# Reading a minibinder's interface with a Clostridium kinase-domain protein

The surface this binder covers is rich in aromatic side chains, spread over helices, a short stretch of strand and neighboring loops, with a few lysines among them. It belongs to a protein kinase domain-containing protein from Clostridium, and the sequence shown may be just one domain. A 63-residue minibinder lies against it, mainly through three strands.

Target sequence: MNNSNSYYSYLYSLTNKEIEKKYKLLGEGISRKVYDLKNGLVLKLAKGQEGYYQNSVEYYVFSKANHKYLKYLCPILCFTPKLIIMKKARPLTKTVKDEYIDIKKIRSEKSALYDLKTLTRDFMLFYEDIISTSSWGELDHKNVLIDYGCTSEHGDLYYNWLFSFYYPFNIGASPSPPSPTPQR

Starting binder: MSREIKLFLQLGWTIVEYEEDGEEKNIEAQVSPDTSDEEVLKAIPPLTPEEKEAVLEFLRKNR

All structures here are computed, and each effect on binding comes from a calculated interface score rather than an experiment. Every mutation is in the binder, and each variant is built on and compared with the working design, the best one so far.

## 1. Glu28Lys and Gln30Asn

The binder's Glu28, on strand 3, lies against the target's Thr80 and Lys82, hydrogen-bonding to Thr80 and the Lys82 backbone. Its Gln30 has no consistent partner. What follows from reversing the charge at 28 and shortening the side chain at 30?

The pair is predicted to diminish binding and is dropped. The variant cannot be placed reliably on the target. Lysine cannot accept hydrogen bonds as glutamate does and may repel the target's Lys82, though Gln30Asn could also contribute.

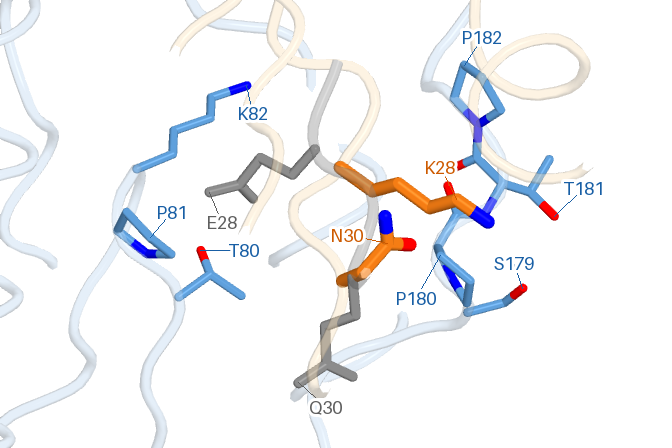
Glu28Lys and Gln30Asn laid onto the earlier pose near the target's Thr80, Pro81 and Lys82, with old side chains gray, new ones orange and target residues blue. Each close-up shows one of several predicted models, with close polar atoms joined by dashes; a bond that most other predictions lack is treated as absent in the text.

## 2. Asn62Arg

Asn62, in the binder's second helix, makes no lasting contact with the target. Does a longer, positively charged side chain matter here?

Asn62Arg is predicted to boost binding and enters the working design. The arginine only grazes the target's Ser164, too little to explain the gain.

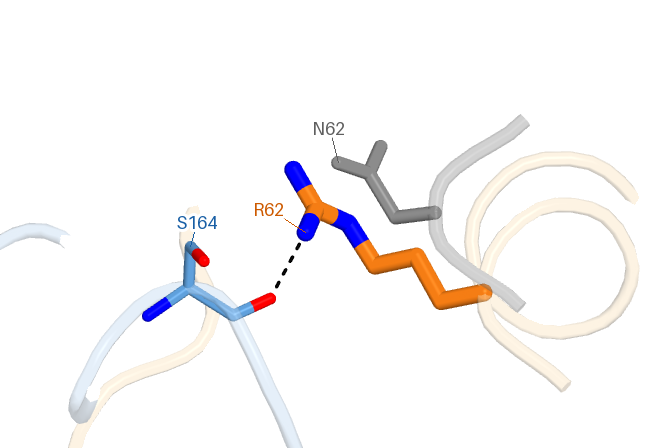
Asn62Arg with the target's Ser164.

## 3. Gln10Glu and Ser32Ala

On strand 1, the binder's Gln10 rests against the target's Tyr52, Pro81 and Phe163, while its loop residue Ser32 meets the target's Tyr166. How does the design fare with an acid at 10 and no hydroxyl at 32?

The result is a large predicted loss, so neither mutation stays. No dependable pose emerges. Burying a charge among rings is costly, which makes Gln10Glu a plausible cause, but its effect cannot be separated from that of Ser32Ala.

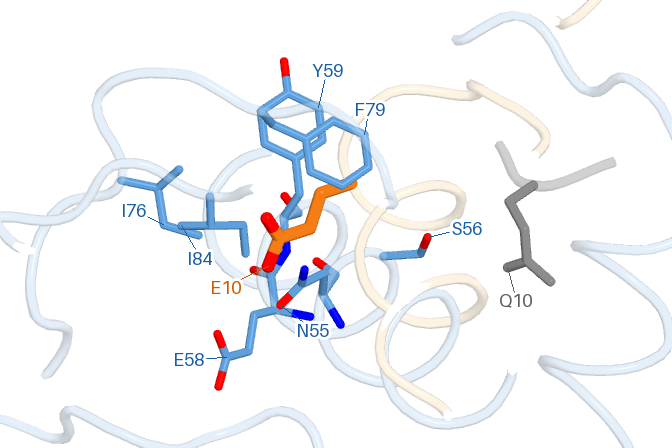
Gln10Glu laid onto the earlier pose, with target residues including Ser56, Tyr59 and Phe79.

## 4. Glu23Ala and Glu28Ser

Both glutamates sit on the binder's strand 3. Glu23 touches the target's Lys17, and Glu28 hydrogen-bonds to the target's Thr80 and Lys82 backbone. What happens when both become small and neutral?

By the score, this variant is far inferior and is set aside. Its position on the target is uncertain. Two acids near target lysines disappear together, and serine is probably too short to reproduce Glu28's bonds. Either change could be responsible.

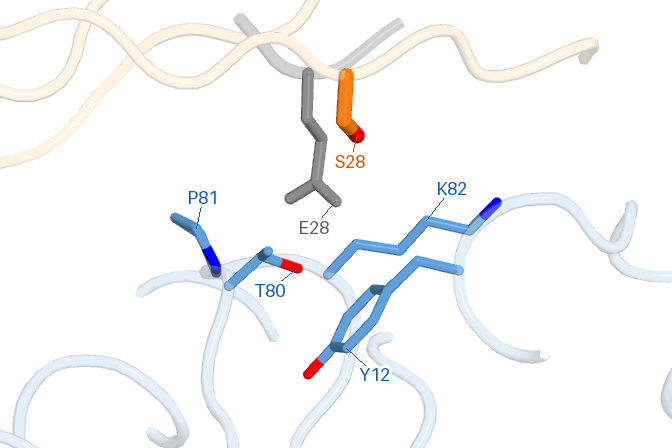
Glu28Ser laid onto the earlier pose near the target's Tyr12, Thr80, Pro81 and Lys82.

## 5. Ile15Val

The binder's Ile15, on strand 2, nestles against the target's Tyr52 and Pro81. What is the effect of removing one carbon?

Ile15Val is predicted to strengthen binding and is carried forward. Valine keeps both partners, and the binder's Leu9 gains contact with the target's Ser164. The smaller side chain, still well suited to a strand, may let the binder settle more comfortably.

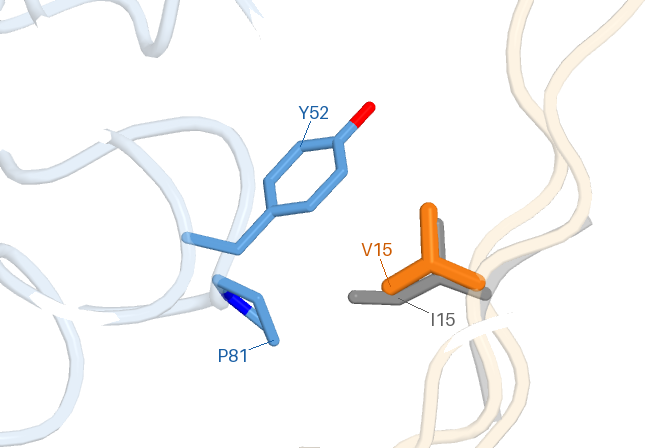
Ile15Val with the target's Tyr52 and Pro81.

## 6. Asn26Leu and Asp34Asn

From strand 3, the binder's Asn26 hydrogen-bonds to the target's Tyr52 and Lys82. Its loop residue Asp34 bonds to the target's Tyr167. How do a hydrophobic residue at 26 and a neutral amide at 34 compare?

Together they are predicted to weaken binding sharply, and both are discarded. The model finds no trustworthy placement. Leucine's branched shape may fit poorly, or asparagine may be a weaker partner for the tyrosine hydroxyl; the pairing leaves this open.

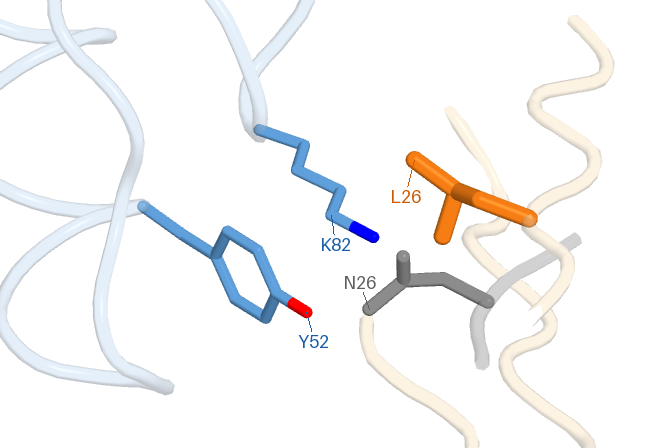
Asn26Leu with the target's Tyr52 and Lys82.

## 7. Trp13Tyr and Glu28Tyr

The binder's Trp13, on strand 2, covers the target's Thr80 and Pro81, beside the hydrogen bonds from its Glu28 to the target's Thr80 and Lys82. What do tyrosines at both positions do?

They bring a steep predicted loss and are not kept. Again the pose is unreliable. One ring shrinks while another displaces a carboxylate, so both the packing and the hydrogen bonding around the target's Thr80 may suffer.

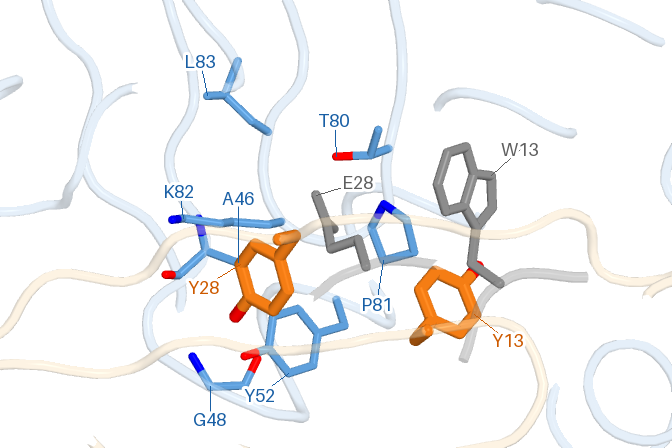
Glu28Tyr and Trp13Tyr laid onto the earlier pose near the target's Tyr52, Thr80, Pro81 and Lys82.

## 8. Trp13Tyr

Here the binder's Trp13, lying over the target's Thr80 and Pro81, changes while Glu28 remains. What does tyrosine do alone?

Trp13Tyr is inferior by the score, so tryptophan stays. The pose shifts: tyrosine keeps both partners and adds the target's Phe79, while the binder's Leu9 reaches the target's Phe165. Despite the added contacts, the broader tryptophan ring seems to fit better. The loss is milder than in variant 7, suggesting that Glu28Tyr does harm of its own there.

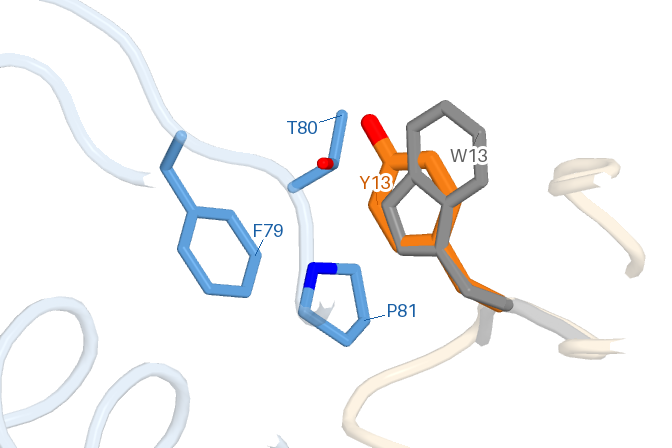
Trp13Tyr with the target's Phe79, Thr80 and Pro81.

## 9. Gln10Phe and Asn26Met

In the working design, the binder's Gln10 touches the target's Tyr52 and Pro81 and hydrogen-bonds to its Ser56. The binder's Asn26 bonds to the target's Tyr52 and Lys82. What comes of making both nonpolar?

The exchange gives a predicted gain, and both mutations join the working design. Phe10 contacts the target's Tyr52, Tyr53, Ser56, Pro81 and Phe163, and Met26 lies along its Tyr52 and Lys82. Elsewhere, the binder's Leu9 leaves the target's Ser164, and its Glu23 leaves the target's Thr15 and Lys17.

A ring among aromatic neighbors and a flexible chain alongside probably outweigh the lost hydrogen bonds, though neither earns the credit alone. Asn26's bonds are evidently dispensable in this setting, so their removal may not explain variant 6.

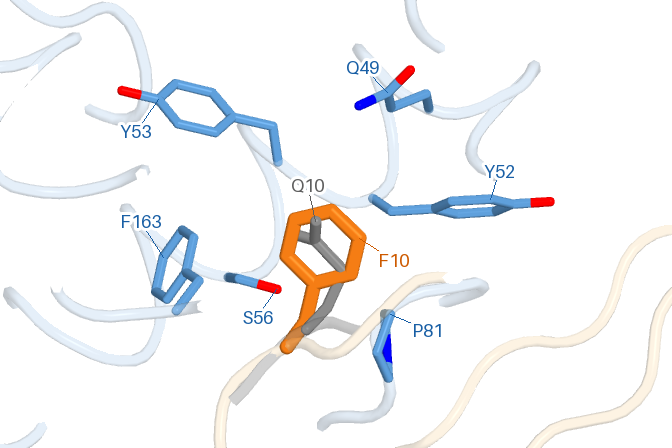
Gln10Phe with the target's Gln49, Tyr52, Tyr53, Ser56, Pro81 and Phe163.

## 10. Gly12Leu

Gly12, in the loop between the binder's first two strands, just brushes the target's Tyr166 and Pro168. What happens when it acquires a hydrophobic side chain?

Gly12Leu is predicted to diminish binding greatly, and glycine is retained. The variant has no convincing pose. Leucine may crowd the target's loop, or the binder's turn may need backbone angles that only glycine adopts easily.

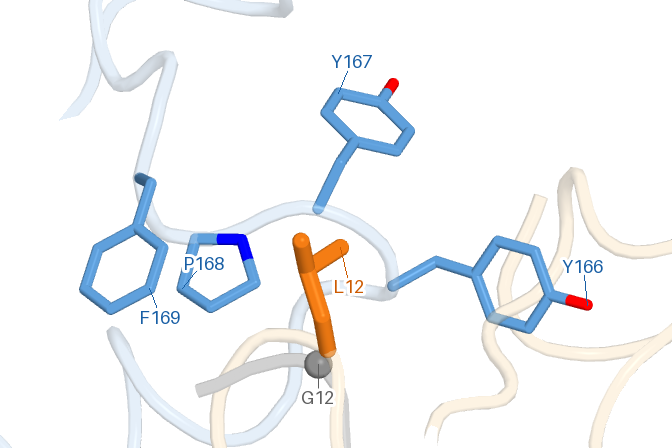
Gly12Leu laid onto the earlier pose beside the target's Tyr166, Tyr167, Pro168 and Phe169.

## 11. Thr14Leu and Gln30Glu

Neither Thr14 on the binder's strand 2 nor Gln30 on strand 3 touches the target consistently. Do leucine and glutamate make a difference?

This variant is superior by the score and becomes the working design. Glu30 hydrogen-bonds to the target's Tyr167, Leu14 remains off the interface, and the binder's Leu11 loses a contact with the target's Phe169. The carboxylate is a good acceptor for a tyrosine hydroxyl and may explain the gain, although Leu14 could help indirectly.

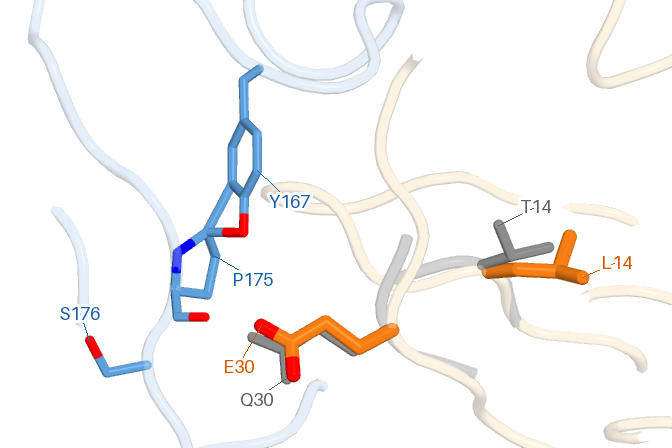
Gln30Glu and Thr14Leu with the target's Tyr167, Pro175 and Ser176.

## 12. Arg63Met

The binder's C-terminal Arg63 makes only glancing contact with the target's Tyr166. How does methionine compare?

Predicted binding is essentially unchanged, so arginine remains. Methionine does lie against that tyrosine, but a contact from a presumably mobile chain end may be worth little.

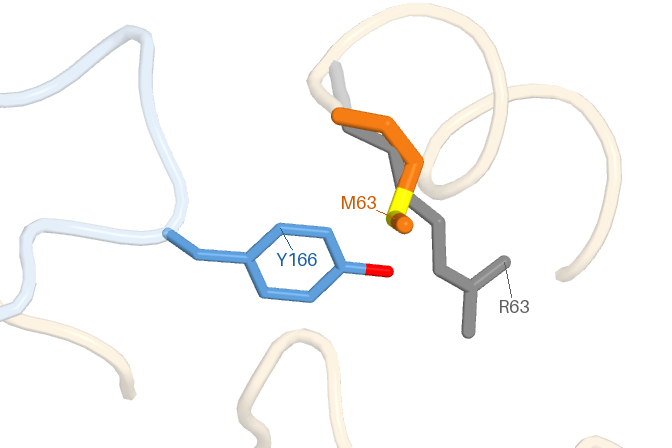
Arg63Met with the target's Tyr166.

## 13. Leu9Asn and Arg60Lys

The binder's Leu9, on strand 1, leans on the target's Phe165, while Arg60 in its second helix has no regular partner. What follows from an amide at 9 and a lysine at 60?

A large predicted loss rules out the pair. Asn9 hydrogen-bonds to the backbone of the target's Phe163 and Phe165 and touches its Tyr166, as the binder's Arg62 now does. Lys60 stays clear. The new bonds may not repay the cost of stripping water from an amide and losing leucine's packing, though Arg60Lys is not tested separately.

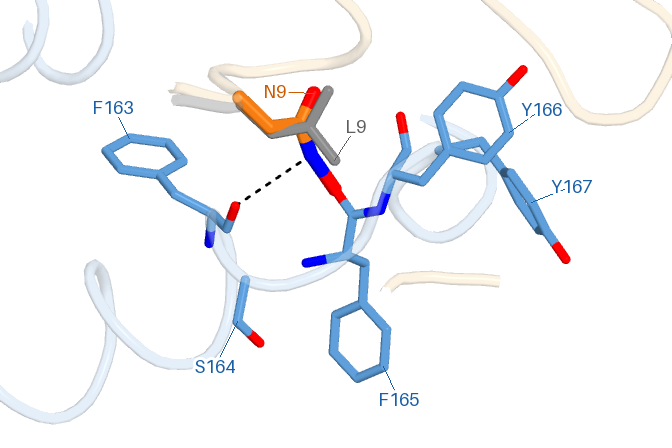
Leu9Asn with the target's loop region from Phe163 to Tyr167.

## 14. Phe10Ile

The binder's Phe10 sits among the target's Tyr52, Tyr53, Ser56, Pro81 and Phe163. How does a branched aliphatic side chain perform there?

Phe10Ile is predicted to weaken binding substantially and is not adopted. The binder shifts, and isoleucine loses the target's Tyr53 and Ser56 while picking up Phe165. Hydrophobicity alone appears insufficient; the ring's reach and flat shape probably matter.

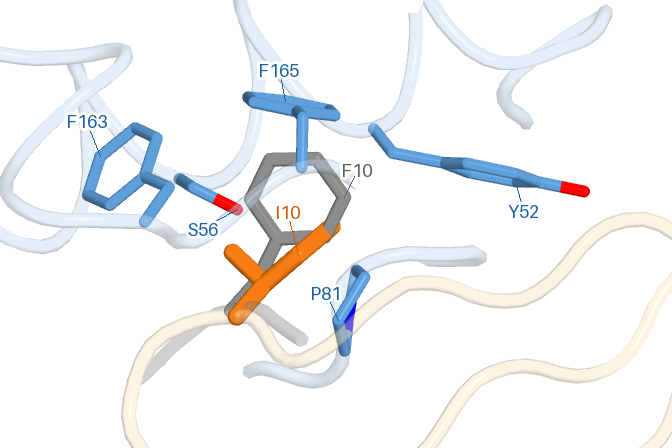
Phe10Ile, with the old binder laid onto the new pose, near the target's Tyr52, Ser56, Pro81, Phe163 and Phe165.

## 15. Leu11Phe

The binder's loop residue Leu11 tucks against the target's Ser56, Tyr60, Phe79 and Phe163. What does a ring do in this aromatic setting?

By the score, Leu11Phe is far inferior, and leucine stays. Phenylalanine keeps the target's Tyr60 and Phe163 but loses Ser56 and Phe79, suggesting that it is too bulky to sit as deeply.

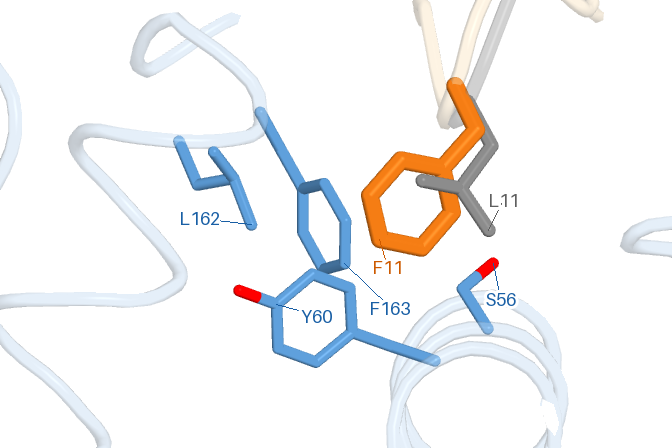
Leu11Phe, with the old binder laid onto the new pose, near the target's Ser56, Tyr60, Leu162 and Phe163.

## What the target wants from a binder

The best design is variant 11, carrying Gln10Phe, Thr14Leu, Ile15Val, Asn26Met, Gln30Glu and Asn62Arg. It is far superior to the start by the score, and its interface is modelled with confidence.

Final binder: MSREIKLFLFLGWLVVEYEEDGEEKMIEAEVSPDTSDEEVLKAIPPLTPEEKEAVLEFLRKRR

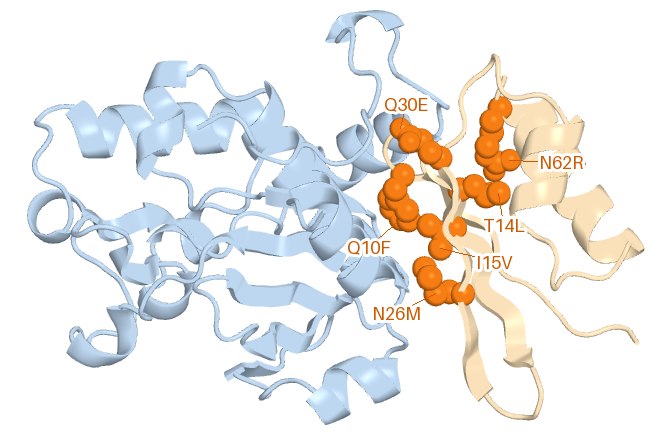
The final complex, with the target pale blue, the binder pale orange and side chains that differ from the start as orange spheres.

The predictions favor a closely fitted hydrophobic center. On the binder, that means phenylalanine at 10 among the target's Tyr52, Tyr53 and Phe163, leucine at 11 against its Tyr60 and Phe79, and tryptophan at 13 and valine at 15 over its Pro81. Binder position 12 favors glycine, whose backbone hydrogen-bonds to that of the target's Tyr166 in the final model. The binder's Leu9 and Met26 extend the packing, though their support comes from paired mutations.

Around this center, the predictions favor glutamate at binder position 28 for the target's Thr80 and Lys82 backbone, and probably at 30 for its Tyr167. The final model also has the binder's Phe8 and Glu17 against the target's Tyr52, both untested, and its Glu23 in a salt bridge with the target's Lys17.

The predictions argue against added bulk at binder positions 11 and 12, isoleucine at 10 and a smaller ring at 13. Less directly, they disfavor an acid at 10, an amide at 9 and any of the tested replacements for Glu28.